The target was a DUF2158 domain-containing protein from Aureispira, with the sequence: MPAVGDVVRLKSGGPDMIIIYVFQDGEGSRDKLGAIKGFGPGDVTCEWQQQINEDNFKNKKESFKAATLVYTDGTPLPVED

The starting binder was a nanobody (VHH), numbered sequentially along its chain: QVQLAETGGGLVQPGGARTLSCAASESNIILLLMGWYRQAPGKPRELVAEIFLGGETDYGDSLKGRFTISRDNAANTVNLQMNNLAPEDTALYYCNAWRDVENFLPEYWGQGTQVTVSS

Computed backbone of the complex, before any changes:
């Protein structure tokens, strides 16, 4: 199970990202909204720094399907059916 | 930054009706979910009603049938029609909304509007 604070990255490559939310099968508004957007249990919201130029960064947040992510050791995240 | 402004609160007699309105500060943004919560003195805040962009609704326990939520997507406004009000409905009513920004889903709250049903 992914957890808040885990470090992940896209299978396709890209920056390390920190999990800040794990979607669940709950009745809370965030989980319901996630479902509308196609996110289900085990999918995640991540936060990372995007480099704008040599000296400037922008904080980014986005939700991802678990199937697109790996842990830093390359292990795939578990996926819901 | 989205700001939510509630109107329509006040004093009402038992059995009476009242409509609450909430408007977002910007009409050109997408609010996936708008709704109402309430908090009575000494009680936790609870869901009253919420309505999704596509029109699906959800209501707090025992409020369906007396309370009706609707929204105007073009204006980013949400209305709550409350019928057959009782002293137990006395509370501070808060507008709530969720925005879609790159799927991270920020949440916003209004300042609240007081509804008081005389005993």
């Amino acid at each position: 199970m992914p957890a808040v604070g885990d470090v992940v990255r896209l299978k396709s490559g890209g920056p390390d990202m920190i999990i800040i939310y794990v979607f669940q099968d709950g009745e809370g508004s965030r989980d319901k909204l996630g479902a509308i957007k196609g996110f289900g249990p085990g999918d995640v919201t991540c936060e990372w720094q995007q480099q704008i130029n040599e000296d400037n960064f922008k904080n980014k947040k986005e939700s991802f399907k678990a199937a697109t992510l790996v842990y830093t050791d390359g292990t795939p995240l578990p996926v819901e059916d | 930054q989205v700001q939510l402004a509630e109107t329509g609160g006040g004093l009402v007699q038992p059995g009476g009706a009242r409509t609450l309105s909430c408007a977002a500060s910007e009409s050109n943004i997408i609010l996936l979910l708008m709704g109402w919560y309430r908090q009575a003195p000494g009680k936790p805040r609870e869901l009253v009603a919420e309505i999704f962009l596509g029109g699906e609704t959800d209501y707090g326990d025992s409020l369906k049938g007396r309370f009706t939520i609707s929204r105007d997507n073009a204006a980013n406004t949400v209305n709550l029609q409350m019928n057959n009000l009782a002293p137990e409905d006395t509370a501070l009513y808060y507008c709530n909304a969720w925005r879609d920004v790159e799927n991270f889903l920020p949440e916003y709250w209004g300042q609240g509007t007081q509804v008081t049903v005389s005993s």

All structures and binding outcomes described here were computational predictions, unsupported by experiment.

## Variant 1: positions 33 and 58

The double mutation p.Leu33His + p.Asp58Leu loosened the binder's predicted hold on the target, leaving the starting design as the incumbent, the best so far. Binder Leu33 in CDR1 had rested against the helical target residues Ser29 and Leu33, while Asp58 in CDR2 formed a salt bridge with target Lys32. The variant could not be placed reliably. A more polar side chain at 33 or the missing charge at 58 could each have been responsible.

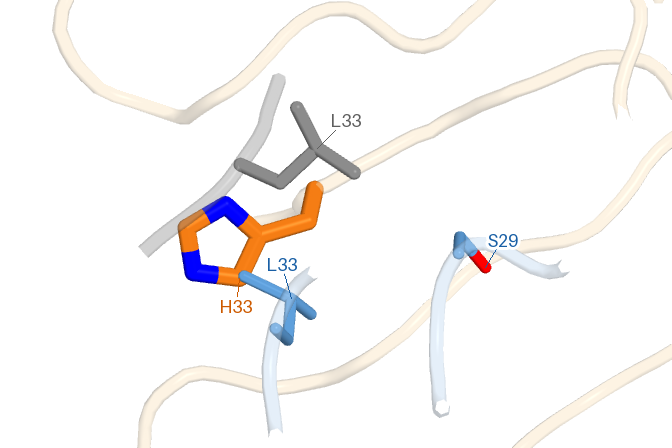
Mutation p.Leu33His beside target Ser29 and Leu33, with the old side chain in gray, the new one in orange and target residues in blue. Each close-up shows one of several predicted models, with close polar atoms joined by dashes; some don't hold up in repeat predictions, and the text doesn't count them.

## Variant 2: positions 32 and 102

With p.Leu32Trp + p.Glu102Ser, the nanobody was expected to bind worse, and neither mutation was kept. Leu32 in CDR1 had lain against target Leu33 and Lys37, and Glu102 in CDR3 had paired with target Lys60 while sitting near target Glu62. No dependable bound arrangement emerged, so the effect of added bulk could not be separated from that of the removed charge.

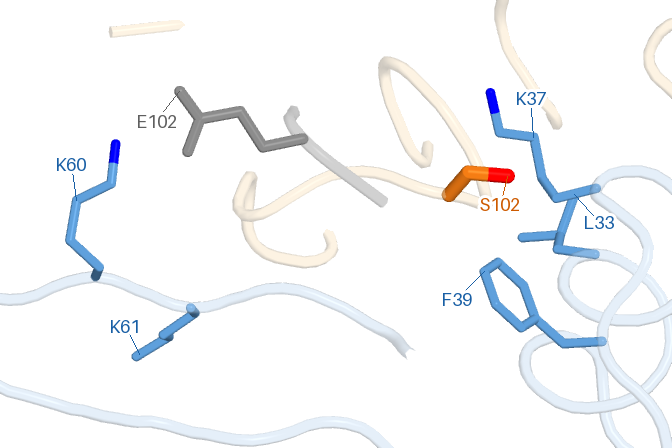
Mutation p.Glu102Ser, overlaid on the earlier design's pose, with target Leu33, Lys37, Phe39, Lys60 and Lys61.

## Variant 3: position 102

The model suggested that p.Glu102Arg greatly enhanced recognition of the target, and this variant became the incumbent. Arginine gave up the salt bridge to target Lys60 and only grazed target Glu62 and Ser63. Since it made so little contact itself, the gain plausibly came from ending the repulsion between the original glutamate and target Glu62. A salt bridge may be worth little when a like charge lies beside it.

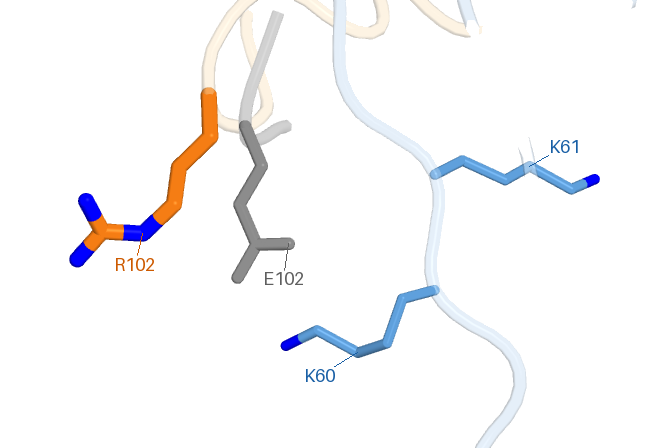
Mutation p.Glu102Arg with target Lys60 and Lys61.

## Variant 4: positions 56 and 106

Once p.Glu56Lys + p.Pro106Gln was introduced, the nanobody became a tighter predicted binder, and both mutations were carried forward. Neither position 56 in CDR2 nor 106 in CDR3 touched the target consistently, before or after. Elsewhere, binder Asn103 gained a hydrogen bond joining its main chain to that of target Ser63, and binder Phe104 lost its backbone hydrogen bond to target Arg30. Removing proline might have let the loop resettle, but neither mutation was tested alone.

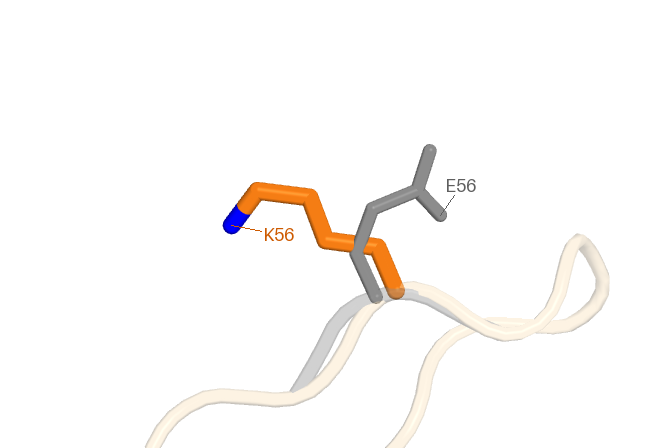
Mutation p.Glu56Lys, with no target residue near enough to be drawn.

## Variant 5: positions 32 and 105

In simulations of the complex, p.Leu32Arg + p.Leu105Tyr was predicted to bind far less favorably than the incumbent, and it was discarded. Both binder leucines had contacted target Leu33, and Leu105 in CDR3 also met target Phe23 and Arg30, with a backbone hydrogen bond to the latter. The variant's position on the target was uncertain. A charge or a bulky phenol may have been poorly suited to this largely nonpolar patch.

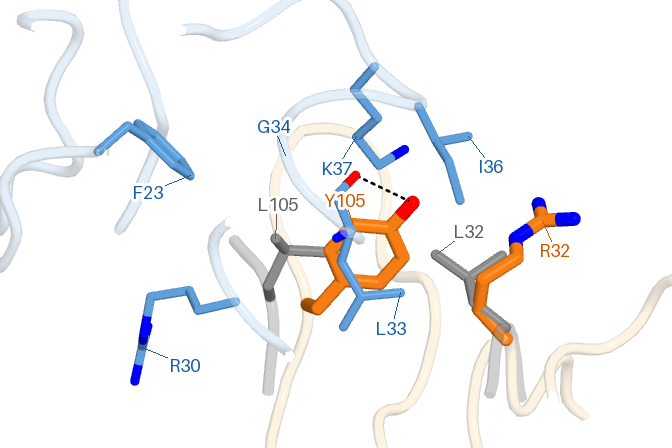
Mutations p.Leu32Arg + p.Leu105Tyr with target Phe23, Arg30, Leu33, Gly34, Ile36 and Lys37.

## Variant 6: positions 104 and 105

The change was p.Phe104Asp + p.Leu105Phe, and its computed effect was a much looser hold, so the incumbent stood. Phe104 in CDR3 had covered the target strand residues Thr45 and Lys61, whereas aspartate reached only Lys61, without forming a salt bridge. Binder Phe105 kept the backbone hydrogen bond to target Arg30 but exchanged packing against it for contact with Gly34, Lys37 and Phe39. Lost aromatic surface at 104 and extra bulk at 105 may both have contributed.

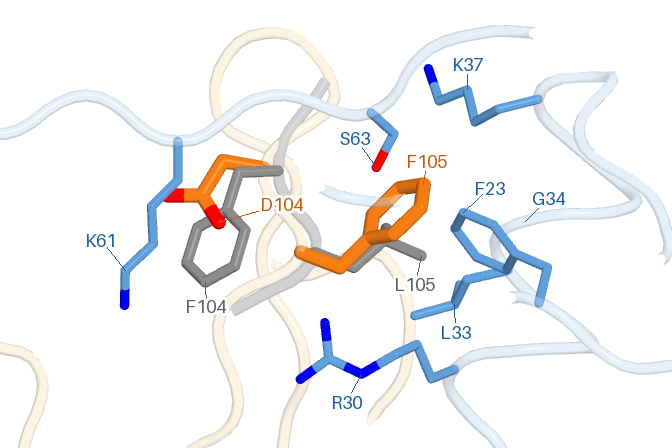
Mutations p.Phe104Asp + p.Leu105Phe with target residues including Phe23, Arg30, Leu33, Lys37 and Lys61.

## Variant 7: position 103

With p.Asn103Trp in CDR3, the nanobody was predicted to bind far worse, and asparagine was retained. Tryptophan preserved the backbone hydrogen bonding to target Ser63 and the contact with target Phe39, and additionally leaned on target Lys37 and Glu62. These contacts did not explain the loss, although a large ring might have hindered solvation of those charged residues.

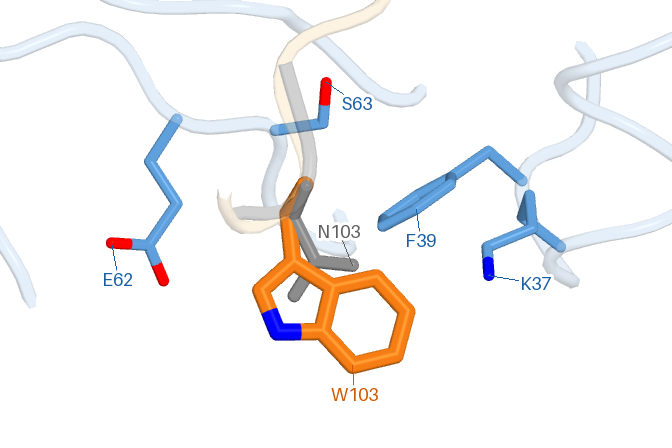
Mutation p.Asn103Trp with target Lys37, Phe39, Glu62 and Ser63.

## Variant 8: positions 58 and 103

Modelling indicated that p.Asp58Ser + p.Asn103Arg severely hindered recognition, and the pair was rejected. Serine made no lasting target contact, so the salt bridge to target Lys32 disappeared. Binder Arg103 maintained the interactions with target Phe39 and Ser63 and lay against Glu62 without pairing with its charge. The lost bridge was a plausible cost, as was a larger residue at 103, but their shares were unresolved.

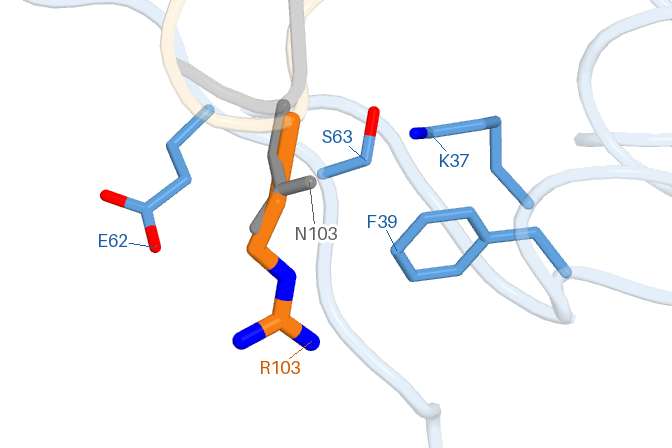
Mutation p.Asn103Arg with target Lys37, Phe39, Glu62 and Ser63.

## Variant 9: position 32

After p.Leu32Trp was introduced alone, the nanobody became a much weaker binder in the model, and leucine stayed. The new ring lay against target Ile36 and Lys37 instead of target Leu33, and binder Leu105 lost its backbone hydrogen bond to target Arg30. Bulk in CDR1 therefore appeared to disturb how CDR3 sat on the helix. The same mutation may have contributed to the decline of variant 2.

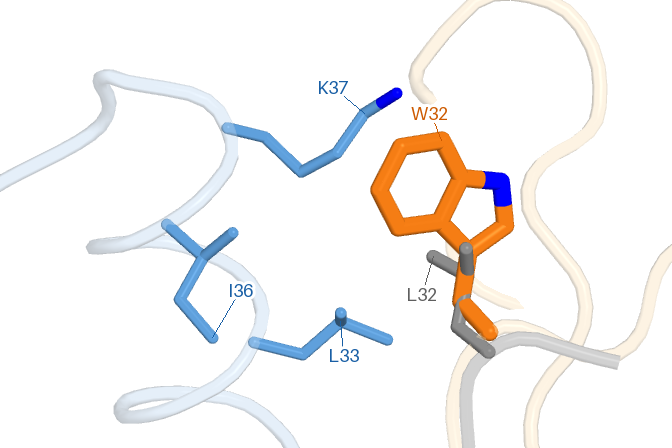
Mutation p.Leu32Trp with target Leu33, Ile36 and Lys37.

## Variant 10: position 105

In the simulated complex, p.Leu105Phe was predicted to bind less favorably than the incumbent, and it was set aside. Phenylalanine still met target Phe23 and Leu33 and kept the backbone hydrogen bond to Arg30, but its packing moved from Arg30 to Gly34 and Lys37. Binder Asp100 meanwhile stopped packing against target Lys37, suggesting that the ring intruded on a neighboring interaction. The steeper decline of variant 6 implied an additional cost from p.Phe104Asp.

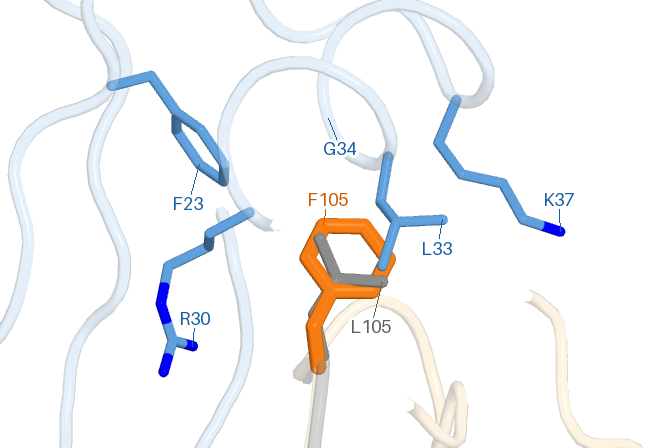
Mutation p.Leu105Phe with target Phe23, Arg30, Leu33, Gly34 and Lys37.

## Variant 11: positions 103 and 104

The change p.Asn103Lys + p.Phe104Glu left the predicted hold far looser and was not adopted. Binder Asn103 had hydrogen-bonded to target Ser63 and touched Phe39, while binder Phe104 lay over target Thr45 and Lys61. No trustworthy complex was obtained for the variant. Long, charged side chains were presumably poor substitutes for a compact amide and an aromatic ring along these strands.

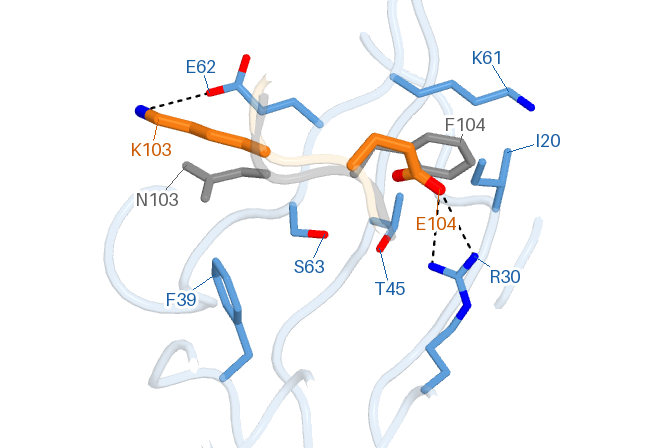
Mutations p.Asn103Lys + p.Phe104Glu with target residues including Phe39, Thr45, Lys61, Glu62 and Ser63.

## Variant 12: positions 30 and 102

With p.Ile30Thr + p.Arg102Tyr, the nanobody was expected to bind better, and it became the incumbent. Position 30 in CDR1 had no persistent target contact with either side chain. Binder Arg102 had by now come to lie near the like charge of target Lys60, whereas tyrosine only brushed target Lys61 and Glu62. Binder Asn103 also gained packing against Glu62. A neutral residue may have suited this mixed-charge surface best, although a contribution from Thr30 could not be excluded.

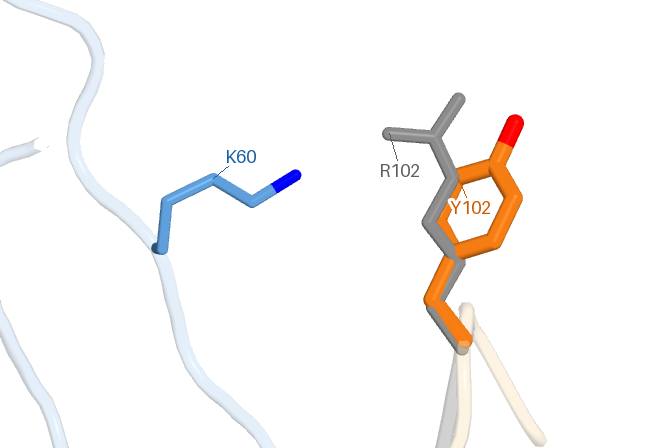
Mutation p.Arg102Tyr with target Lys60.

## Variant 13: positions 33 and 100

The model suggested that p.Leu33Phe + p.Asp100Gln strongly impaired recognition, and both were dropped. Binder Leu33 had fitted against target Ser29 and Leu33, and Asp100 in CDR3 had both packed and formed a salt bridge with target Lys37. Glutamine could not supply that charge pairing, and phenylalanine may have crowded the helix. Without a reliable placement of the variant, both explanations remained tentative.

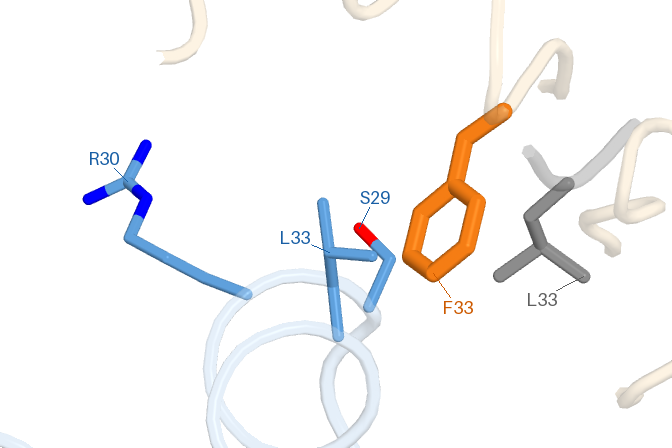
Mutation p.Leu33Phe with target Ser29, Arg30 and Leu33.

## Variant 14: position 104

Once p.Phe104Leu was made, predicted binding became weaker, so phenylalanine remained. Leucine held on to target Lys61 but no longer reached Thr45, and renewed packing of binder Leu105 against target Arg30 did not compensate. Hydrophobicity alone thus seemed insufficient at 104, where a broad, flat ring probably spanned the strand surface better.

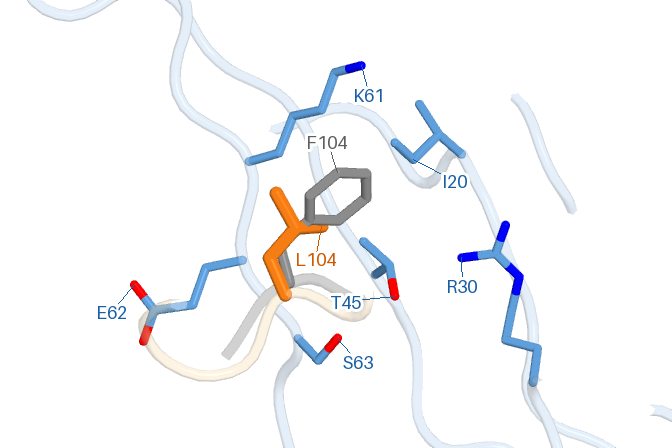
Mutation p.Phe104Leu with target Ile20, Arg30, Thr45, Lys61, Glu62 and Ser63.

## Variant 15: positions 33 and 104

In simulations, p.Leu33Thr + p.Phe104Tyr was predicted to bind much less favorably than the incumbent, which was kept. The mutations put hydroxyl groups into nonpolar side chains that had contacted target Ser29 and Leu33 on the helix and Thr45 and Lys61 on the strands. Burying a hydroxyl without a partner is generally costly, but the variant's binding geometry was too uncertain to show whether this occurred.

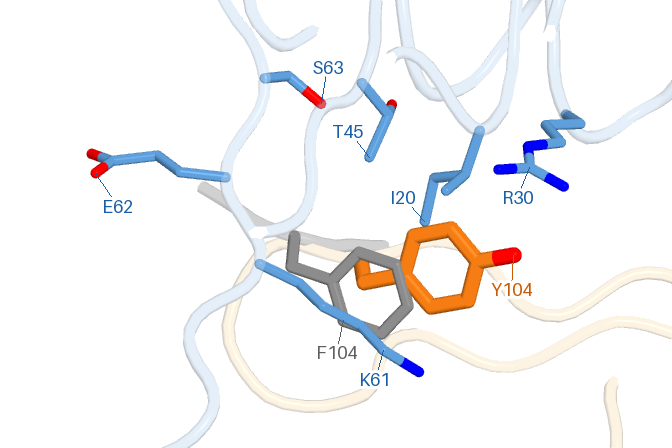
Mutation p.Phe104Tyr with target Ile20, Arg30, Thr45, Lys61, Glu62 and Ser63.

## Variant 16: positions 33 and 98

The change was p.Leu33Tyr + p.Trp98Leu, and the modelled hold was far looser, so neither mutation was retained. Binder Leu33 and the CDR3 residue Trp98 had together covered target Ser29 and Leu33, with Trp98 also reaching Arg30. No convincing bound orientation was found. Enlarging one side chain while shrinking the other apparently failed to reproduce their joint fit against the helix.

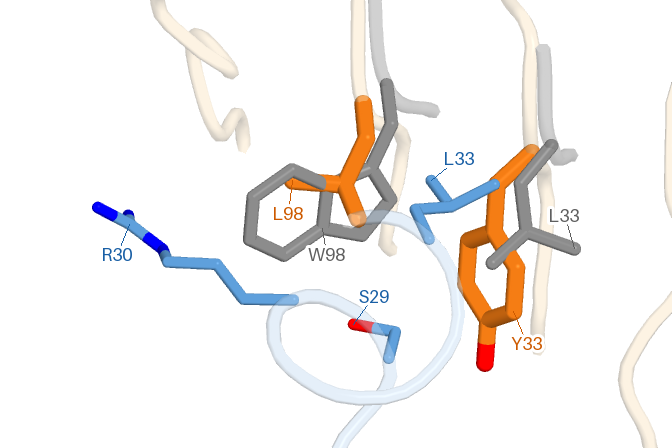
Mutations p.Leu33Tyr + p.Trp98Leu with target Ser29, Arg30 and Leu33.

## Variant 17: position 104

With p.Phe104Trp, the nanobody was predicted to bind far worse, and the incumbent was unchanged. Tryptophan retained contact with target Thr45 and Lys61 and extended to Ile20 and Arg30, but binder Asn103 lost its packing against target Glu62. The larger ring may have shifted the loop. Taken with the leucine result, this pointed to a narrow preference in size and shape at 104.

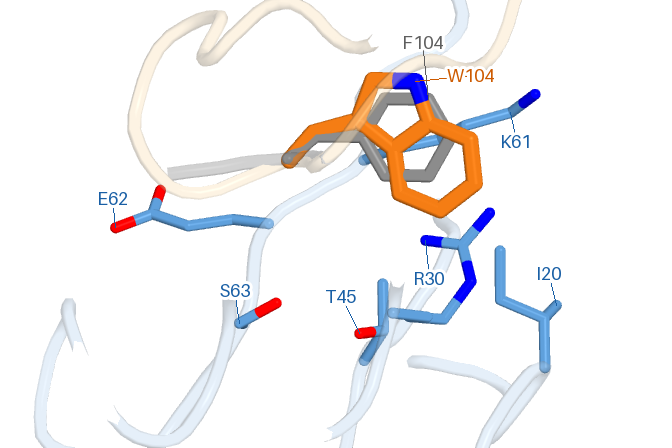
Mutation p.Phe104Trp with target Ile20, Arg30, Thr45, Lys61, Glu62 and Ser63.

## The final design and the target's preferences

The best design overall was variant 12, carrying p.Ile30Thr + p.Glu56Lys + p.Glu102Tyr + p.Pro106Gln relative to the start. It was predicted to bind far better than the starting nanobody, although its interface was modelled with only moderate confidence.

Its sequence was: QVQLAETGGGLVQPGGARTLSCAASESNITLLLMGWYRQAPGKPRELVAEIFLGGKTDYGDSLKGRFTISRDNAANTVNLQMNNLAPEDTALYYCNAWRDVYNFLQEYWGQGTQVTVSS

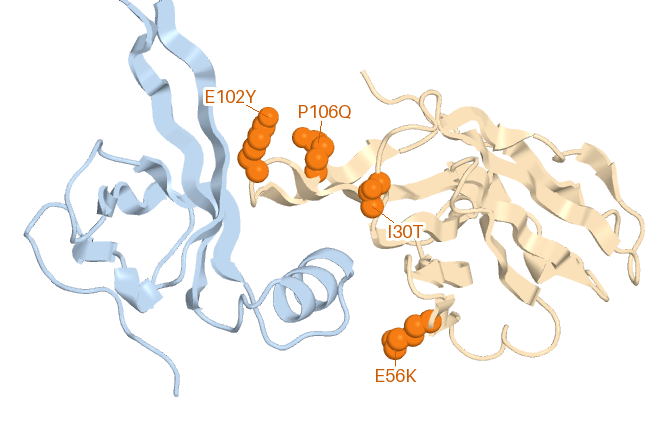
The whole final complex, with the target in pale blue, the binder in pale orange and the side chains that differ from the start as orange spheres.

The predictions favored a binder that surrounded target Leu33 with nonpolar side chains: leucines at 32, 33 and 105, together with Phe52 and Trp98. Around this patch, acidic binder residues met the lysines of the target helix, Glu50 and Asp58 pairing with Lys32 and Asp100 with Lys37, while binder Tyr37 and Glu50 hydrogen-bonded to target Ser29. Binder positions 37, 50 and 52 were never varied, and 33, 58, 98 and 100 changed only in double mutants, so their individual requirements were less certain.

Along the target strands, the predictions favored a compact asparagine at binder position 103, bonded through the backbone to target Ser63, and phenylalanine at 104 over target Thr45 and Lys61. At 102, near target Lys60 and Glu62, they favored replacing glutamate, and the best design carried a neutral tyrosine. They disfavored larger aromatic residues at 32, 103, 104 and 105, even where these touched more of the target, as well as smaller or acidic residues at 104 and the variants that removed the carboxylate at 58 or 100. The predicted gains came from mutations at or beyond the rim of the interface, with its central side chains left intact.